Designing a minibinder against alkyl hydroperoxide reductase

A tyrosine sits on a surface loop of the alkyl hydroperoxide reductase from Desulfosarcina, between a methionine and a cysteine. The surface around it is the target of a 64-residue minibinder made of an N-terminal loop and two helices. Every structure and outcome here reflects a prediction model's view of the interface, not a laboratory measurement.

Target sequence: MKIRSPWWLVALSFLAVSAVASAGKMPAIGDRLVDLRLPTPESAETREYLGLPPGEAFSATAIAGKILVIEIFSMYCPHCQREAPAVNRLYQAIQDSEPLRDRVKMIGIGVGNSTFEINHFRKHYSILFPLFPDEDFTVHKAIGEVRTPFFIVAALGPNDNGRILWTGSGSMGSLETFMARLNDLARDSAP

Starting binder: PFLYYPPDESEEGFEKEFEFFKRMVRELAKENPESAEHLEKVKEFFSQRFPKFEEFLKELKKEV

A model of the two together, with the target as the first chain:
């Protein structure tokens, strides 16, 4: 005598907690920068600049310093190409500033760009700061698919890590204004 | 929606952006034929922005 257990009674309701994929939010002053995962640089010199150990990937907020400047760009973006010499001069001005050079770190993220495209852009414009690929638009989607160029200035450090301090749409603006902003922000974050 | 600032949303602006994009892609594909494979992986993003992107990608693949 086989007792059939009704197997339909064992259907535990797995409430699939649908992780609603949140549409990415555009970066805004006062918000916390979303976790941006980037490939760890192969160059020891680049890792030293960013204060990173060897590895496969890192979070952008793990960069050593007090202030992070991010350019969101594309190598296919005409305005990004025209502005590249001026953005390079911003990097040089930061490195030439004793108050800023160890406190401010600068990177670029090429939305929808492969490593090869990033390297082409870096060589063509002689870019002096680290550039990272975003081949599949993962970073771009996470930050609300901002139009390029887009600039993010964020705090680094244990008490204010990833707090967005400033954003710029479409241009870095004048070098003088950007440097004055960085000096003010660095003073306000000084211990 | 356009990817880049400042947008020229005219028909002429769209054409100029796509011609510039195509020129850059062809230059890169001469150095690295794998560029065409990368574009295939992300074609939906570019097809939404450039109506003739898939037609261009077909042409590019014949060239590499």
């Amino acid at each position: 005598m086989k007792i059939r257990s009704p197997w339909w009674l064992v259907a535990l309701s797995f409430l699939a907690v649908s992780a609603v994929a949140s549409a990415g939010k555009m970066p805004a002053i006062g918000d916390r920068l979303v976790d941006l995962r980037l490939p760890t640089p192969e160059s020891a010199e680049t890792r030293e600049y960013l204060g990173l150990p060897p590895g496969e990937a890192f979070s952008a907020t793990a960069i050593a310093g007090k202030i992070l400047v991010i350019e969101i760009f594309s190598m296919y973006c005409p305005h990004c190409q025209r502005e590249a010499p001026a953005v390079n001069r911003l990097y040089q001005a930061i490195q030439d500033s004793e108050p800023l050079r160890d406190r401010v770190k600068m990177i670029g993220i090429g939305v929808g760009n492969s490593t090869f495209e990033i390297n082409h852009f870096r060589k063509h414009y002689s870019i002096l700061f680290p550039l990272f690929p975003d081949e599949d638009f993962t970073v771009h989607k996470a930050i609300g698919e901002v139009r390029t160029p887009f600039f993010i200035v964020a705090a680094l450090g244990p008490n204010d890590n990833g707090r967005i301090l400033w954003t710029g749409s479409g241009s870095m603006g004048s070098l003088e204004t950007f440097m004055a902003r960085l000096n003010d922000l660095a003073r306000d974050s000084a211990p | 929606p356009f990817l880049y600032y400042p947008p020229d949303e005219s028909e002429e602006g769209f054409e100029k952006e796509f011609e510039f994009f195509k020129r850059m892609v062809r230059e890169l594909a001469k150095e690295n034929p794998e560029s065409a494979e990368h574009l295939e992986k992300v074609k939906e993003f570019f097809s939404q922005r450039f109506p003739k992107f898939e037609e261009f990608l077909k042409e590019l693949k014949k060239e590499v």

At the start, the binder's Leu3 and Tyr5 form backbone hydrogen bonds with target Thr148, while Tyr4 lies against target Tyr76, Cys77 and Pro78. The first helix gathers Phe21, Met24, Val25 and Leu28 around Tyr76. The second brings His38 to target Gly112, Ser114 and Glu135, and Phe45 to target Phe137 and Lys141. Throughout, residues numbered up to 64 are the binder's, and higher numbers are the target's. Each trial modifies the running best and is compared with it.

Trial 1 makes Pro6Val + Glu9Phe + Leu28Phe + Glu31Phe, and predicted affinity falls sharply. Of these positions, only Leu28 is well embedded beforehand, among target Met75, Tyr76, Phe116, Glu117 and His120. A phenyl ring may be too large there, but the variant has no reliable pose, and no single change can be blamed.

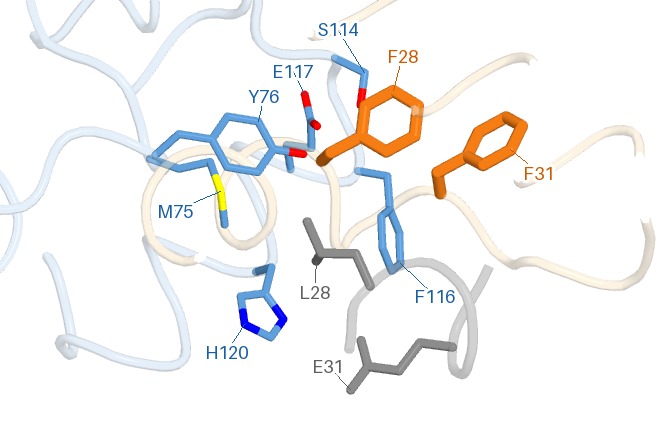
Leu28Phe + Glu31Phe laid onto the earlier pose, with old side chains gray, new ones orange and target residues, including Tyr76, Phe116 and His120, blue. Here and below, any dashes link polar atoms that lie close in one sampled model; the description keeps to bonds found in a majority of the models.

Trial 2, Leu3Val + Glu9Arg + Phe20Met + Glu31Asn, is predicted to weaken binding. The model cannot place this variant with confidence. Losing the Phe20 ring against target Pro78 and Gln81 could contribute, as could putting a positive charge at position 9, near target Arg147.

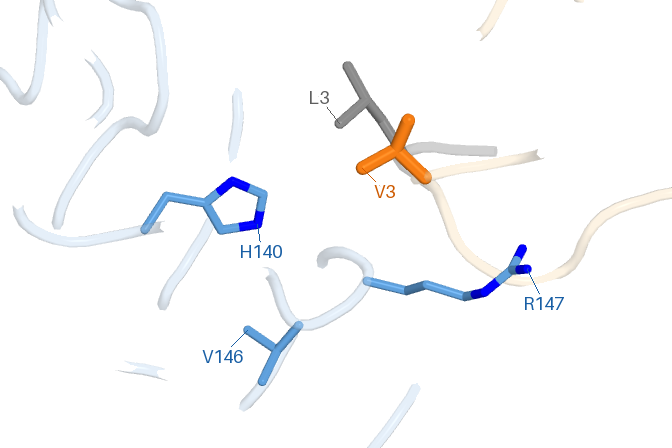
Leu3Val beside target His140, Val146 and Arg147.

With Val25Ala in trial 3, predicted affinity rises greatly, and the variant becomes the running best. Valine on the first helix presses against target Tyr76, whereas alanine only grazes it. The smaller side chain may relieve crowding around the ring, and alanine also suits a helix better than a beta-branched residue does.

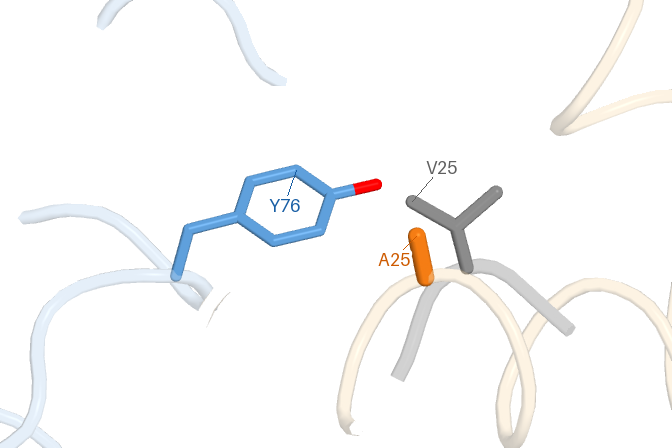
Val25Ala next to target Tyr76.

Trial 4 tries His38Met, which is predicted to be strongly deleterious. The histidine hydrogen bonds to the backbone of target Gly112 and rests against Ser114 and Glu135; with methionine, no dependable pose emerges. A flexible, nonpolar chain seems a poor substitute on this polar patch.

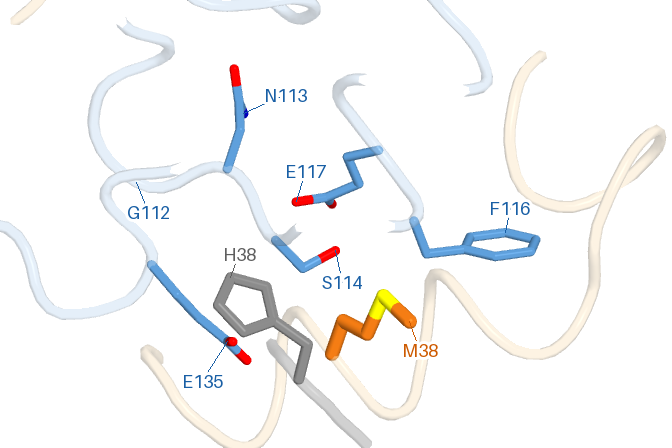
His38Met near target Gly112, Ser114 and Glu135.

Phe45Asn, in trial 5, is predicted to strengthen binding and is carried forward. Both side chains touch target Phe137, but contacts appear elsewhere: Phe2 meets target Arg147, and Leu28 and Ser35 meet target Phe116. A smaller residue on the second helix may let the whole binder settle more comfortably.

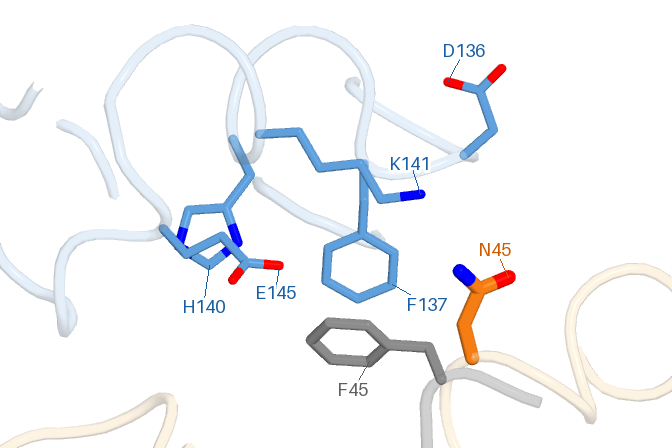
Phe45Asn facing target Phe137, His140 and Lys141.

In trial 6, Tyr4Arg + Glu27Ile + Glu31Tyr + Asn45Tyr sends predicted affinity steeply down. The set removes the Tyr4 ring from the target's Tyr76 loop, replaces a glutamate that hydrogen bonds to target His120, and returns an aromatic ring to position 45. The resulting pose is uncertain, and these effects cannot be separated.

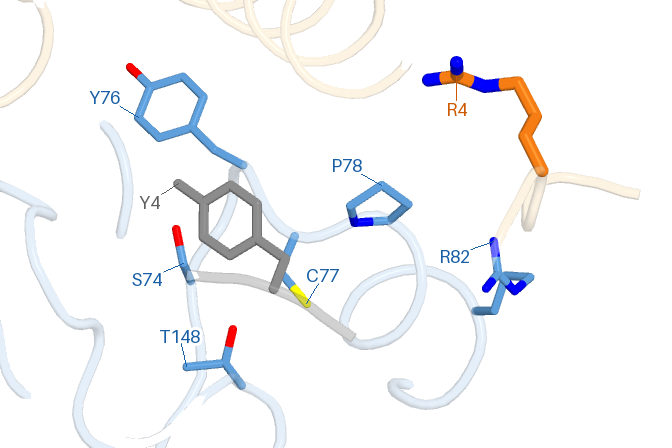
Tyr4Arg laid onto the earlier pose, by target Tyr76, Cys77, Pro78 and Arg82.

Trial 7 introduces His38Glu, and predicted affinity falls a long way. Histidine lies against target Ser114 and Glu135, so a carboxylate in its place might be repelled by Glu135. There is no trustworthy pose in which to check that idea.

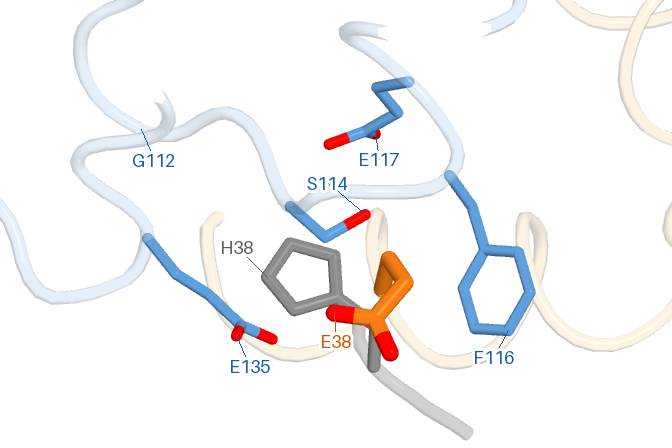
His38Glu among target Ser114, Glu117 and Glu135.

His38Gln, in trial 8, is predicted to weaken binding severely. Glutamine touches target Phe116 instead of Ser114 and Glu135, and the salt bridge from Glu9 to target Arg147 disappears. Since nonpolar, acidic and neutral polar replacements all fare badly, the shared cause is probably the loss of histidine's particular shape and hydrogen bonding geometry.

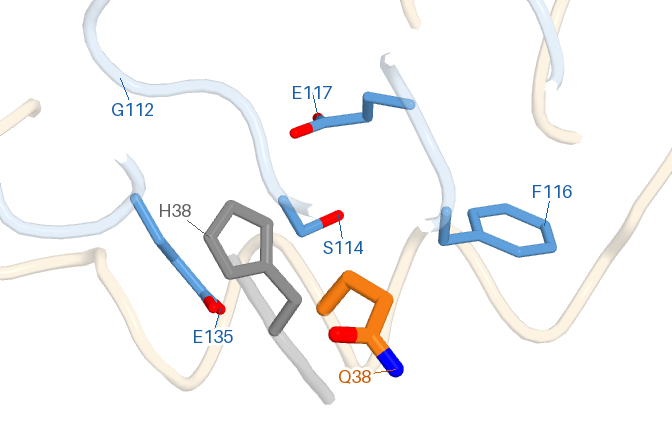
His38Gln with target Ser114, Phe116 and Glu135.

Trial 9 tests Phe2Asp, which is predicted to be neutral and is not kept. Aspartate lies against target Arg147 as phenylalanine does, and Val42 picks up a contact with target Phe137. Placing opposite charges together brings no evident gain here, perhaps because water competes for both.

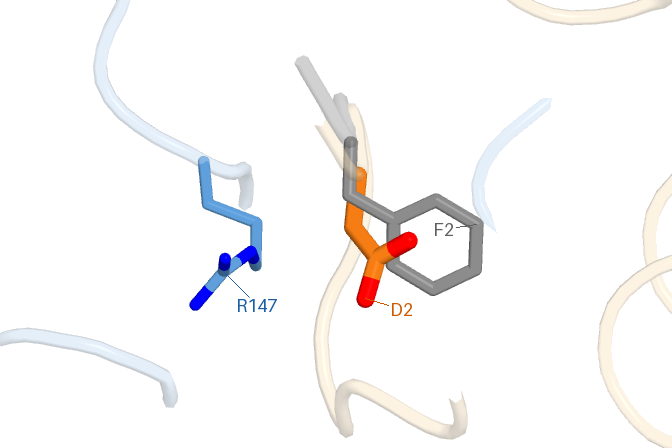
Phe2Asp alongside target Arg147.

Leu28Ile in trial 10 lowers predicted affinity. Isoleucine still reaches target Met75, Glu117 and His120, but both it and Ser35 lose touch with Phe116, while Ala25 comes against Tyr76. The two side chains are isomers, which suggests that the position of the branch matters in this pocket.

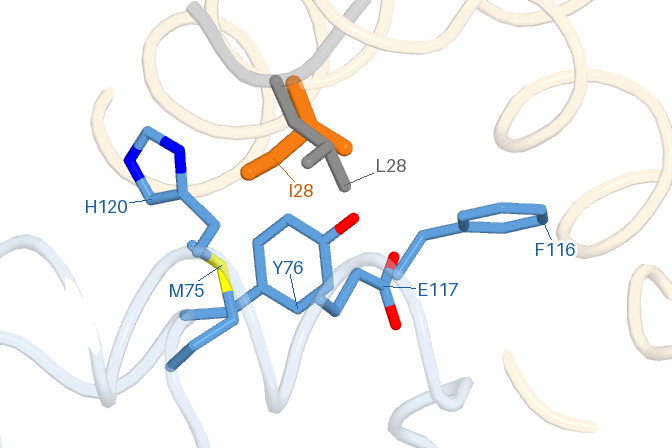
Leu28Ile amid target Met75, Phe116, Glu117 and His120.

Trial 11 makes Phe46Tyr, which is predicted to be beneficial and joins the running best. The ring stays against target Phe137, and the added hydroxyl hydrogen bonds to the backbone of target Gly112. Gaining a polar anchor while keeping the packing plausibly explains the result, even though Glu31 loses its bond to target His120 in this model.

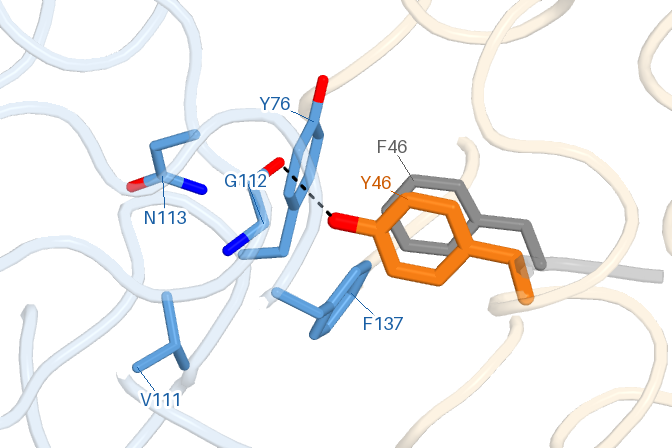
Phe46Tyr near target Gly112 and Phe137.

In trial 12, Leu3Gln + Tyr4Ser + Glu9Asp + Phe14Ile raises predicted affinity, and all four changes are kept. Gln3 preserves the backbone pairing with target Thr148 and adds packing and a hydrogen bond with Arg147. Ser4 retains contact with target Cys77 and bonds to Arg147 through its backbone, while Phe2 leaves Arg147 for target Ser74, Tyr76 and Cys77, which Tyr4 covered before. Asp9 maintains the salt bridge, and position 14 stays out of the interface. The rearranged loop is a likely source of the gain, though no single change can take the credit.

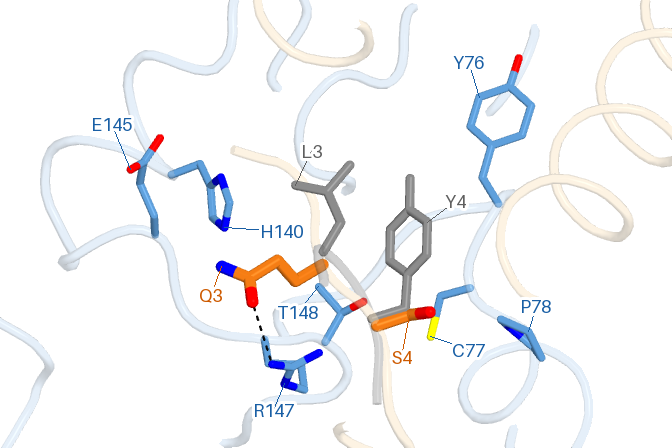
Tyr4Ser + Leu3Gln by target Cys77, Arg147 and Thr148.

Val64Leu, in trial 13, leaves predicted affinity about level, so valine stays. Neither side chain makes lasting contact with the target from the binder's C-terminus.

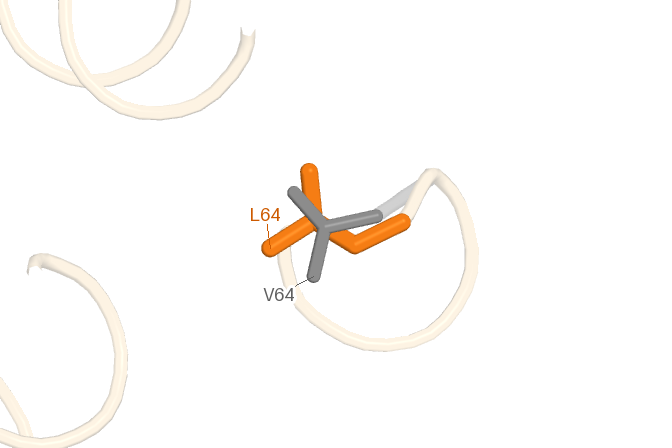
Val64Leu, with no target residue near enough to draw.

Trial 14, Gln3His, is predicted to be neutral and is set aside. Histidine keeps the packing against target Arg147 and the pairing with Thr148, and it hydrogen bonds to the backbones of Glu145 and Arg147. It appears to trade one polar arrangement for another of similar worth.

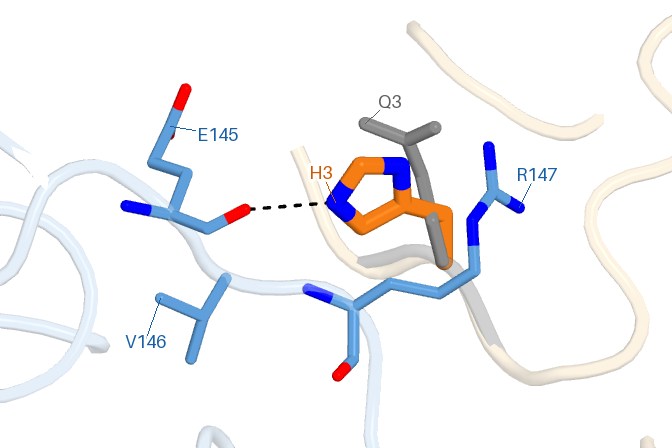
Gln3His beside target Glu145, Val146 and Arg147.

Trial 15 combines Pro1Asn + Tyr5Asp + Asp8Pro + Leu39Trp, and predicted affinity drops heavily. Tyr5 pairs with target Thr148 and nestles among His79, Arg147, Pro149, Ser169 and Gly170, whereas Asp5 holds none of these contacts. Phe2 also leaves the target's Tyr76 loop. New hydrogen bonds from Trp39 to target Tyr76 and Glu117 evidently do not compensate. The loss of Tyr5 is the leading suspect, but it is not tested alone.

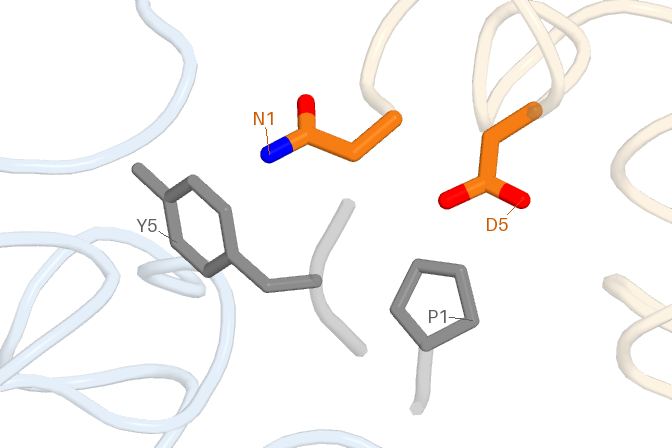
Tyr5Asp + Pro1Asn, with the old binder laid onto the new pose and no target residue close enough to show.

Asn45Trp, in trial 16, is predicted to weaken binding. Tryptophan reaches beyond target Phe137 to Lys141 and Glu145, yet Phe2 loses its contacts with target Cys77 and Phe137. Together with trial 5, this suggests that bulk at position 45 costs more elsewhere than it gains locally.

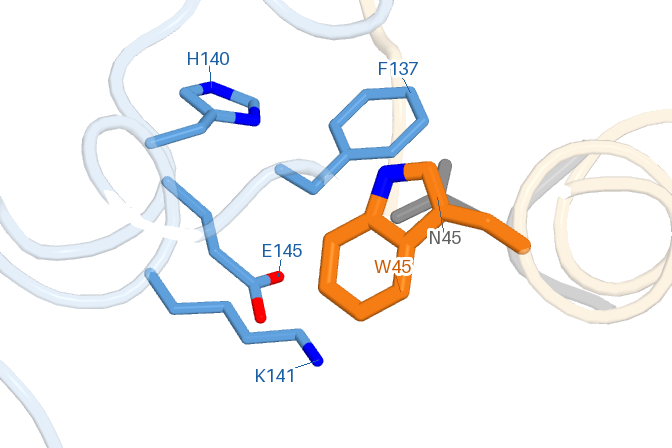
Asn45Trp facing target Phe137, Lys141 and Glu145.

Trial 17 makes Phe2Tyr, with essentially no shift in predicted affinity, and phenylalanine is retained. Tyrosine still touches target Ser74 and Phe137, adds Val111, and exchanges packing against Tyr76 and Cys77 for hydrogen bonds to their backbones. Those bonds may only repay the cost of stripping water from the hydroxyl.

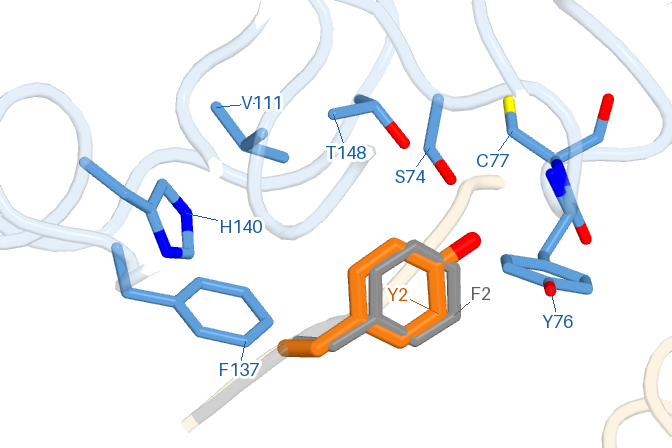
Phe2Tyr among target Ser74, Tyr76, Cys77, Val111 and Phe137.

Trial 18, Gln3Asp + Phe20Val + Ser35Ile + Asn45Val, is predicted to be highly deleterious. Asp3 loses the hydrogen bonds to target Arg147 and Thr148, and Phe2 and Ser4 give up contacts along the Tyr76 loop. Val20 keeps target Pro78 but not Tyr76 or Gln81, Ile35 shifts from target Phe116 to Glu117, and Val45 stays on Phe137. Although His38 gains hydrogen bonds, the losses are widespread and cannot be assigned to one change.

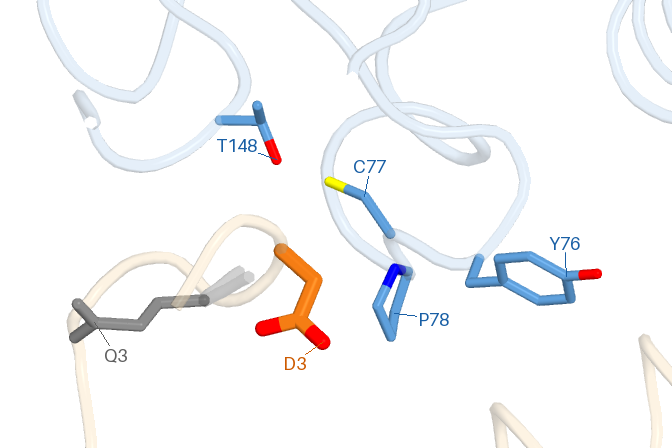
Gln3Asp, with the old binder laid onto the new pose, near target Cys77, Pro78 and Thr148.

The best design overall is the one from trial 12, carrying Leu3Gln + Tyr4Ser + Glu9Asp + Phe14Ile + Val25Ala + Phe45Asn + Phe46Tyr. Its predicted affinity is far above that of the start, and its interface is modelled with confidence.

Final binder: PFQSYPPDDSEEGIEKEFEFFKRMARELAKENPESAEHLEKVKENYSQRFPKFEEFLKELKKEV

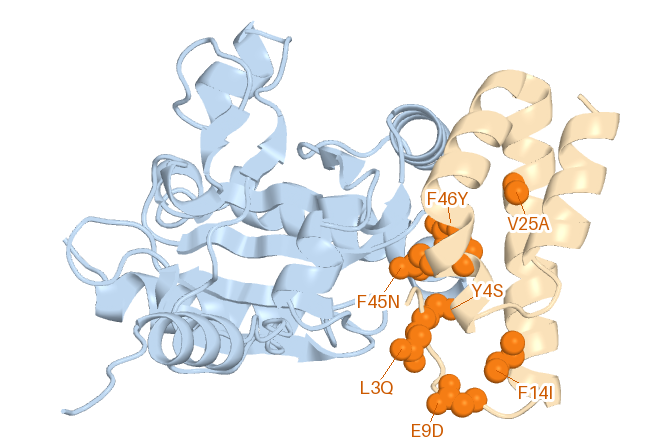
The final complex, with the target pale blue, the binder pale orange and side chains that differ from the start shown as orange spheres.

Against this target, the predictions favor an N-terminal loop that pairs its backbone with target Thr148 through positions 3 and 5. In the best design, Tyr5 is closely packed, and target Arg147 is met by an acid at position 9 and a polar residue at position 3, where glutamine and histidine serve about equally. On the first helix, they favor a hydrophobic face of Phe20, Phe21 and Met24 around target Tyr76, with a small alanine at 25 and leucine at 28 reaching target Phe116. On the second, they favor histidine at 38, a compact asparagine at 45, and a tyrosine at 46 that joins packing against target Phe137 with a hydrogen bond to Gly112.

The predictions argue against replacing His38, against beta-branched side chains at 25 or 28, and against large aromatic rings at 45. Less certainly, since the evidence comes from combined changes, they also argue against giving up the rings of Tyr5 and Phe20.